A minibinder for 3-ketoacyl-CoA thiolase

A glutamate stands out at this site, a charged residue among the valines and isoleucines of a sheet in the 3-ketoacyl-CoA thiolase of an Actinomycetes bacterium. A 67-residue minibinder meets this target with its first helix and second strand. Every structure and outcome here is a computed prediction, untested by experiment.

Target sequence: MTIDWLLRDTAAPSDVAPLSEYLAGSAEGKLMLPFCAACQHPLDLDQLHCDECAHQVRVWQIVEPAGRVTVSIMMNRVDARYVKQEAAYPVIEVSLNSGHRIIVSTSTVSDAPIASGTEVRLEFVQVGTQYIPRIINTAVKG

Starting binder: LNRLRIRRPRSLYELAKAVLRFARERGPLDGVSVVDEGQPPPDAPGYVIVIRYLDDDTIELEAERLQ

Each variant adds swaps to the working design, the best binder so far, which at first is the starting sequence.

Provided P9F+L20F is present, the binder's hold is predicted to loosen greatly. Binder Leu20 lies in the helix against target Val71, Ile73, Val91, Glu93 and Ile103. Phenylalanine keeps these neighbours and adds Ile92, but may crowd the patch. In the preceding loop, binder Phe9 loses proline's backbone hydrogen bond to target Tyr82, so either swap could be responsible.

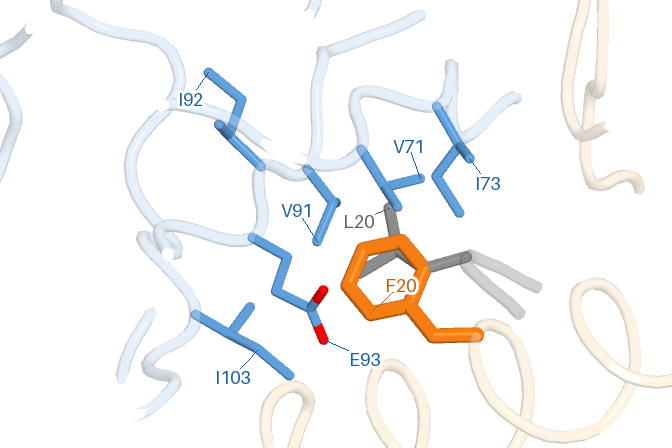
L20F, with the old side chain gray, the new one orange, and target Val71, Ile73, Val91, Ile92, Glu93 and Ile103 blue. In every panel, a dashed line is a polar contact in that particular model; some don't hold up in repeat predictions, and the text doesn't count them.

L12V+L20F weakens predicted binding. Binder Leu12 reaches from the helix to target Trp5, Tyr82 and Val83, whereas the shorter valine reaches only Tyr82. Binder Phe20 again adds target Ile92, a reminder that touching more residues need not mean fitting better.

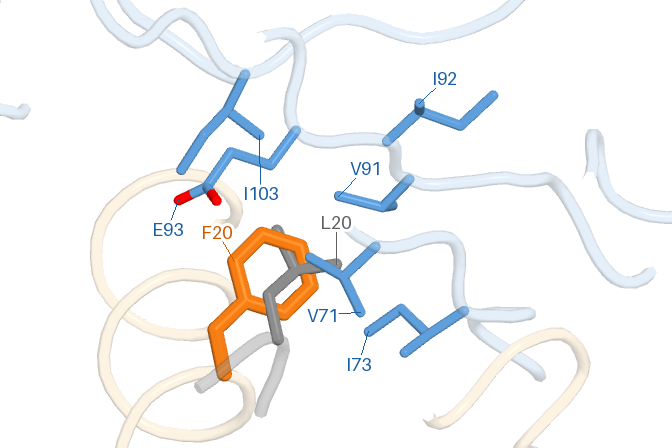
L20F among target Val71, Ile73, Val91, Ile92, Glu93 and Ile103.

So, K17R+D30A+D36P versus the working design: the variant is expected to bind more weakly. Binder Arg17 preserves lysine's salt bridges to target Asp44 and Asp46. Binder Ala30 and Pro36, however, give up hydrogen bonds to target Ser116 and the Asp79 backbone, respectively, which may account for the decline.

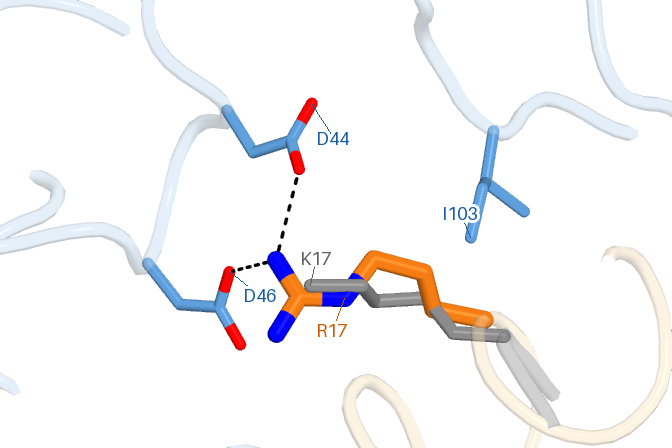
K17R beside target Asp44, Asp46 and Ile103.

Think of V32R+V34I as a downgrade to predicted binding. Both positions lie in the binder's second strand, which stays paired with the backbone of target Met74 and Asn76. Binder Ile34 packs much as valine does, but Arg32 loses contact with target Ile73. A charged side chain is probably a poor cover for that nonpolar surface.

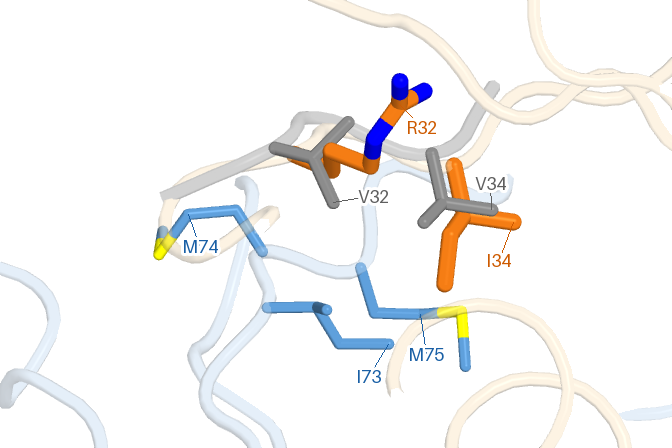
V32R and V34I alongside target Ile73, Met74 and Met75.

With S11H+V34L present, the binder's modelled hold stays about the same. Binder position 11, in a loop, has little to do with the target in either form. Binder Leu34 lets go of target Ile73 but retains Met75 and the backbone pairing, which suggests some freedom in side-chain shape here.

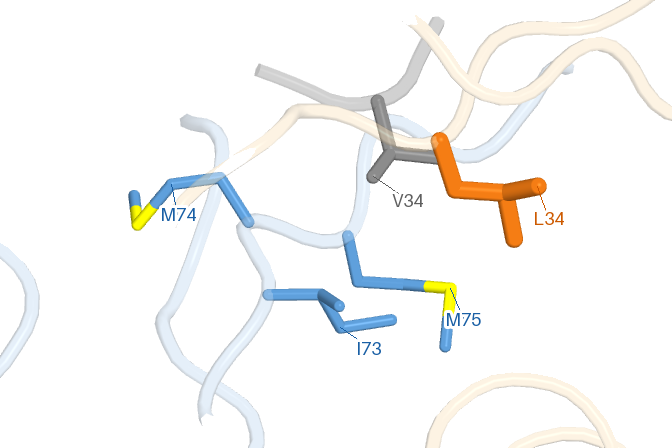
V34L near target Ile73, Met74 and Met75.

D30H+Y53F has little effect on predicted binding. Binder His30 loses the hydrogen bond to target Ser116. In the binder's third strand, Phe53 lacks the hydroxyl that bonds to the backbone of target Asp79, though its ring rests against Asp79 and Tyr82. Neither hydrogen bond appears essential.

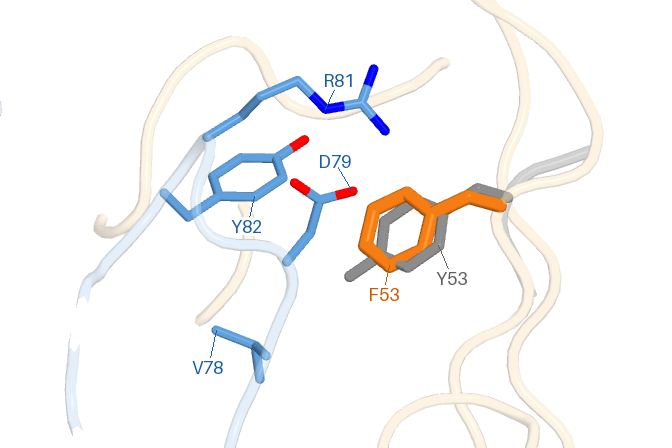
Y53F with target Val78, Asp79, Arg81 and Tyr82.

So, L15F+A16I+D30Q against the working design: the variant is predicted to bind tighter, and all three swaps carry forward. Binder Ala16 only grazes the target, while isoleucine reaches Val91 and Ile103, plausibly filling a nonpolar gap beneath the helix. Binder Phe15 keeps target Met75 and trades Tyr82 for Arg77. Binder Gln30 lies against target Ser116 and bonds to its backbone. This variant alone cannot divide the credit.

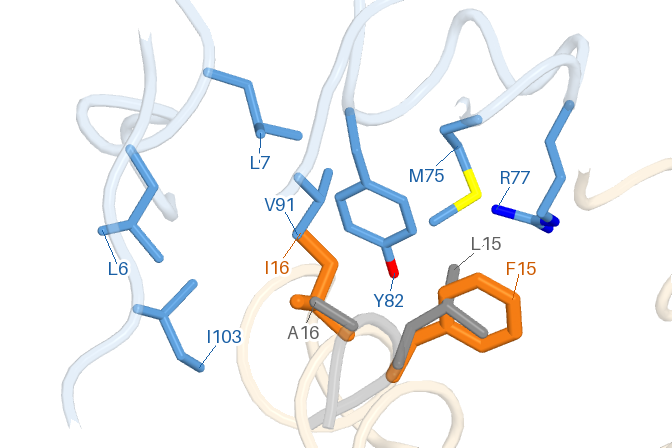
A16I and L15F with target Met75, Arg77, Tyr82, Val91 and Ile103.

Think of Y13R+S33R as neutral for predicted binding. In the helix, binder Tyr13 leans on target Leu6 and Asp46, and arginine instead forms salt bridges with Asp9 and Asp46. Charge pairing may make up for the lost ring. Binder position 33 only brushes the target either way.

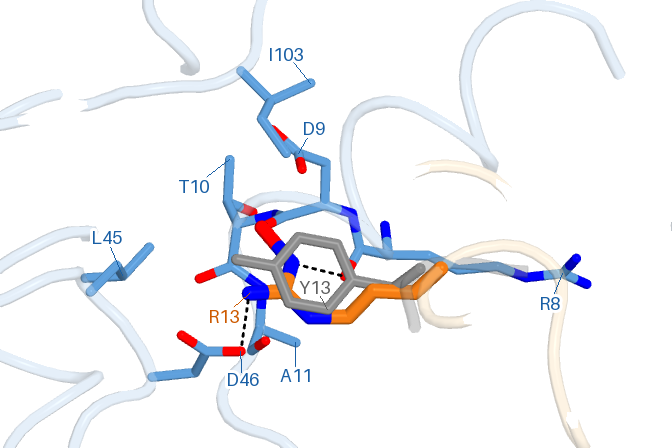
Y13R near target Asp9, Leu45, Asp46 and Ile103.

Provided L12D+V34A is present, the binder's grip is expected to hold steady. Binder Asp12 still touches target Tyr82 and Val83, adding a salt bridge to Arg77 and a hydrogen bond to the Val83 backbone. Those partners may offset the cost of putting a charge there. Even as alanine, binder position 34 keeps its backbone pairing and its contact with target Met75.

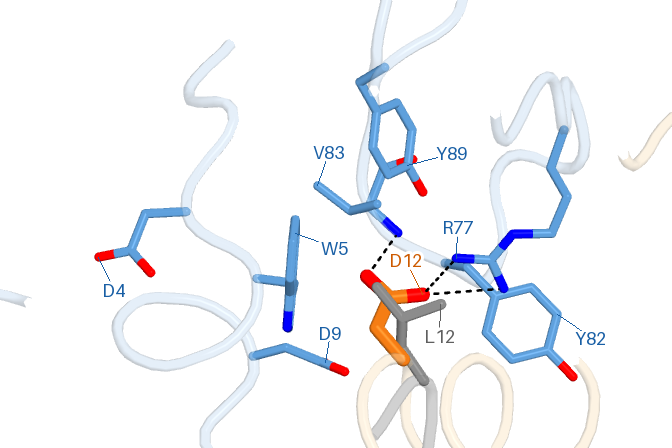
L12D with target Trp5, Arg77, Tyr82 and Val83.

F15L+A44V+T58V leaves predicted binding about where it is. Restoring binder Leu15 exchanges target Met75 and Arg77 for Tyr82, while binder positions 44 and 58 make no lasting target contact. The ring therefore looks dispensable, pointing to A16I or D30Q as the likelier source of the earlier gain. The working design retains Phe15.

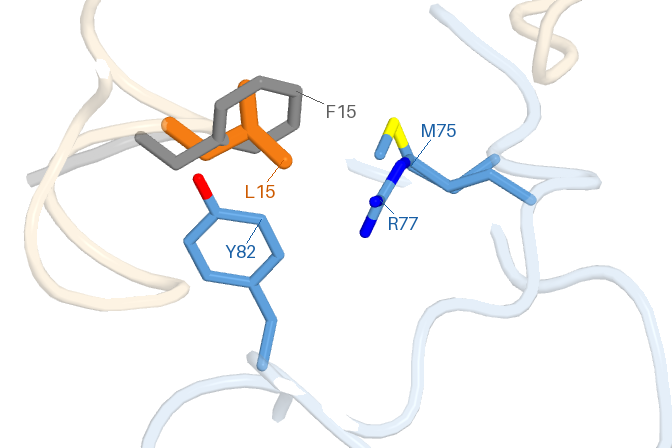
F15L beside target Met75, Arg77 and Tyr82.

So, V19F+V35E versus the working design: the variant is predicted to bind far more weakly. Binder Phe19 extends from the helix onto target Ile73 and Met75, and binder Glu35 replaces packing against target Asn76 with a hydrogen bond. Meanwhile, binder Val32 loses its backbone bond to target Met74. The bulky ring may be prying the paired strands apart, although the glutamate could also contribute.

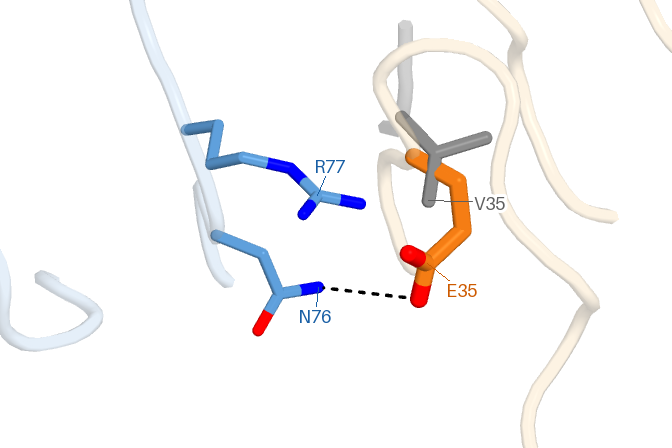
V35E next to target Asn76 and Arg77.

Think of L12W+Y13Q+R24K as a step down in modelled binding. Binder Trp12 leaves target Tyr82 and Val83 for Tyr89, and binder Gln13 finds no steady partner. Binder Lys24 keeps the salt bridge to target Glu93 but lacks arginine's packing against Glu93 and Arg101. Thinner contact along the helix is a plausible cause.

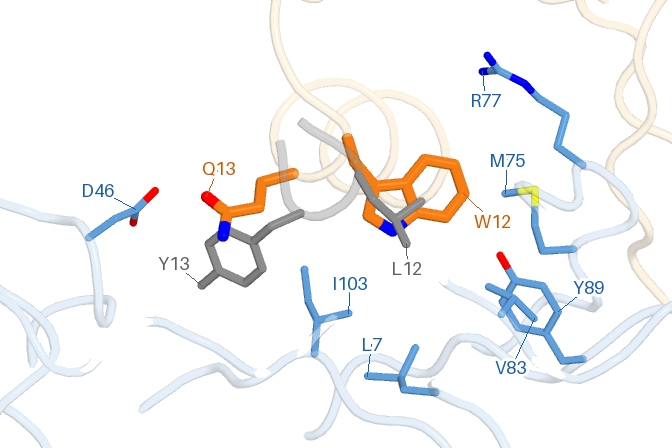
L12W and Y13Q with target Asp46, Val83, Tyr89 and Ile103.

With L20F+L29I+I51L in place, the predicted hold loosens sharply. Binder positions 29 and 51 remain on the fringe of the interface, while Phe20 once more adds target Ile92 to leucine's contacts. All three variants carrying this ring fare worse, so it is probably too bulky for the patch, though it is never tested alone.

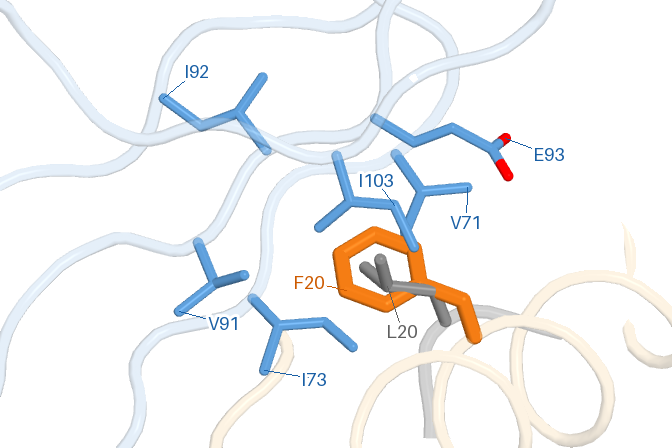
L20F facing target Val71, Ile73, Val91, Ile92, Glu93 and Ile103.

F15Y+V32F weakens computed binding. Binder Tyr15 stays on target Met75 and moves from Arg77 to Val78 and Tyr82. Binder Phe32 keeps valine's contacts, but nearby Val34 loses target Ile73. Contacts are both gained and lost, and they do not clearly explain the result.

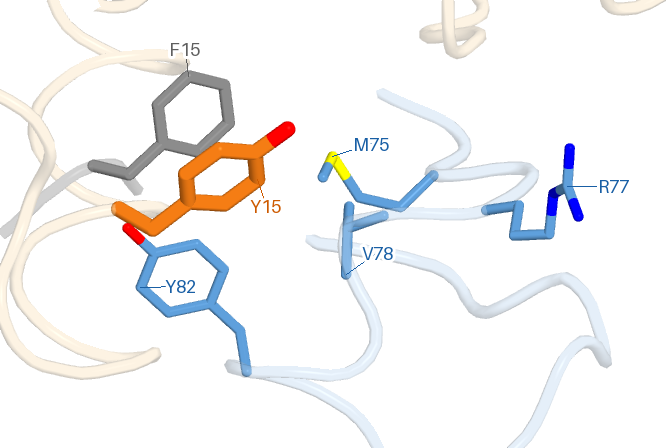
F15Y among target Met75, Arg77, Val78 and Tyr82.

So, K17R+Q30D+S33A against the working design: weaker binding is predicted. Binder Arg17 bridges to target Asp44 as well as Asp46, but also brings its positive charge near target Arg101. Binder Asp30 still bonds to target Ser116, and binder Ala33 remains peripheral. Repulsion may contribute, as may the loss of packing by binder Leu20 and Arg24 against target Glu93.

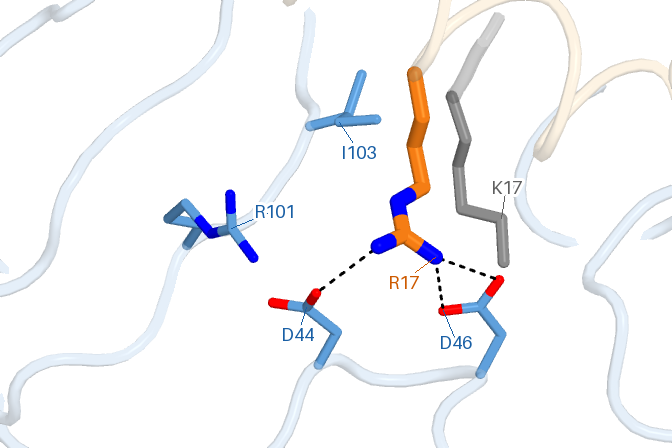
K17R with target Asp44, Asp46, Arg101 and Ile103.

Think of L20A+V32I+S33A as a downgrade to expected binding. Binder Ala20 reaches only target Ile103, giving up Val71, Ile73, Val91 and Glu93. The two strand swaps leave their own contacts unchanged, so an underfilled patch beneath the helix is the likeliest explanation.

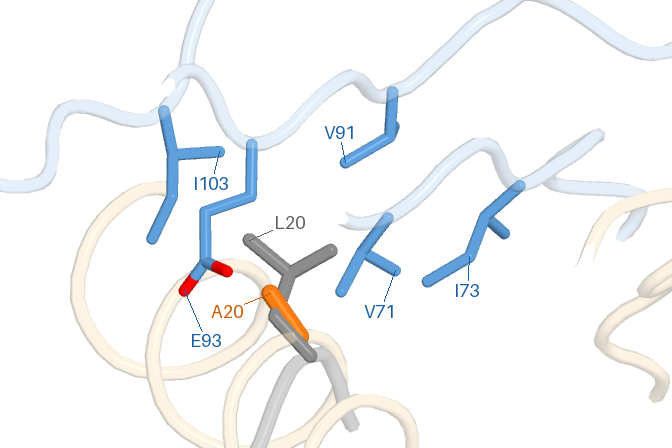
L20A opposite target Val71, Ile73, Val91, Glu93 and Ile103.

Provided P28L+D57E is present, the binder's hold is predicted to tighten, and both swaps join the working design. Binder position 28 shifts from skimming target Ser116 to skimming Val71, and binder position 57 has no stable contact before or after. Binder Leu29, however, gains a backbone hydrogen bond with target Ser72. Removing proline may free the loop to extend the strand pairing, but the same bond appears with F15Y+V32F, so it cannot guarantee a gain.

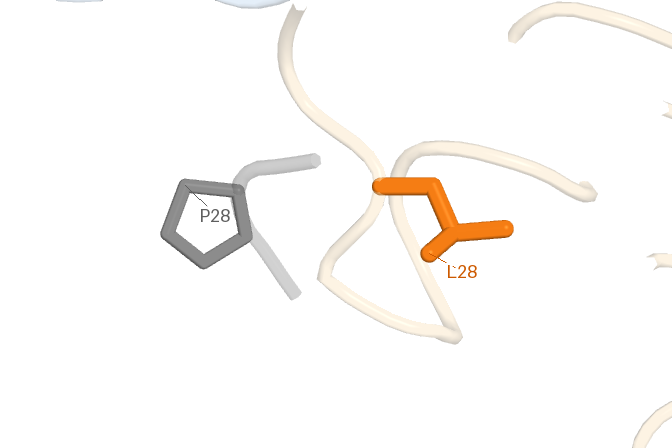
P28L, with the old binder overlaid on the new pose.

L20R+Q39D+Y53K greatly weakens predicted binding, and the binder shifts on the target. Binder Arg20 forms a salt bridge with target Glu93 but abandons Ile73 and Val91. The charge pair probably cannot repay the cost of putting arginine on a largely nonpolar patch. Binder positions 39 and 53 lose what were only glancing contacts.

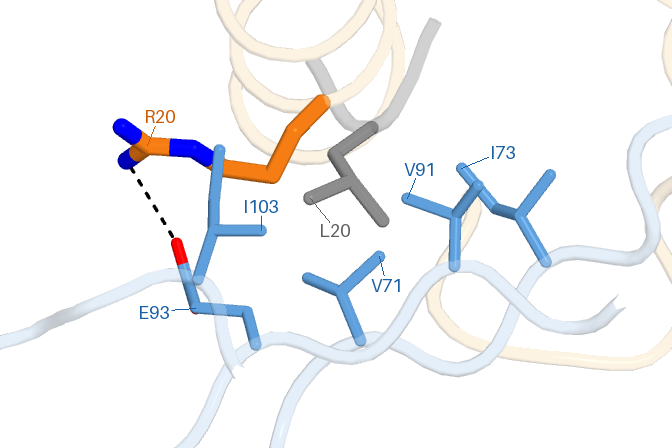
L20R among target Val71, Ile73, Val91, Glu93 and Ile103.

So, R8N+Y13E+L29E versus the working design: the variant is expected to bind much more weakly. Binder Asn8 loses the salt bridge to target Asp79. Binder Glu13 loses tyrosine's contacts with target Trp5, Asp44, Asp46 and Ile103, perhaps because the aspartates repel it. Binder Glu29 keeps the backbone bond to target Ser72, making the other two swaps likelier causes.

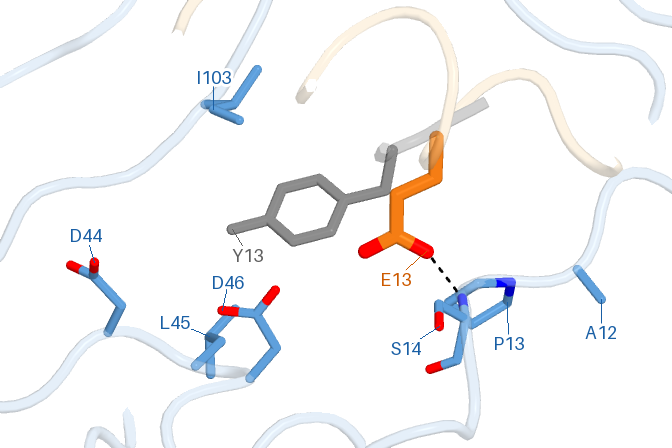
Y13E near target Asp44, Leu45, Asp46 and Ile103.

The best design overall carries L15F+A16I+P28L+D30Q+D57E. It is predicted to bind far better than the starting binder, and its interface is modelled with confidence.

Final binder: LNRLRIRRPRSLYEFIKAVLRFARERGLLQGVSVVDEGQPPPDAPGYVIVIRYLDDETIELEAERLQ

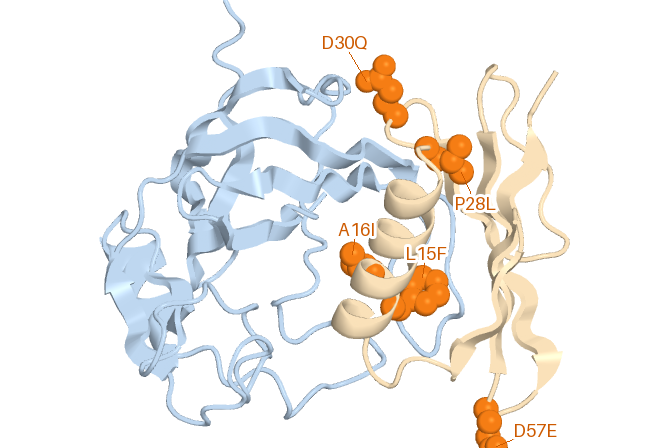
The final complex, with the target pale blue, the binder pale orange and the side chains changed from the start as orange spheres.

The predictions favor a helix that covers the target's sheet with medium-sized aliphatic side chains. Binder Leu20 spans target Val71, Ile73, Val91, Glu93 and Ile103, with binder Ile16 alongside. Around that core, binder Lys17 pairs with target Asp44 and Asp46, binder Arg24 with target Glu93, and binder Arg8 with target Asp79. Binder position 13 suits tyrosine or arginine, position 12 accepts leucine or aspartate, and position 15 takes leucine or phenylalanine.

They also favor backbone pairing from binder positions 29, 32 and 34 to target Ser72, Met74 and Asn76. On the binder, valine is the best-supported choice at 32, position 34 tolerates alanine, valine or leucine, and the preferred loop carries Leu28 and Gln30. Since every swap is tested in company, the warnings are inferences: the predictions disfavor phenylalanine, alanine or arginine at binder position 20, a large ring at 19 or 32, arginine at 17 or 32, and glutamine or glutamate at 13.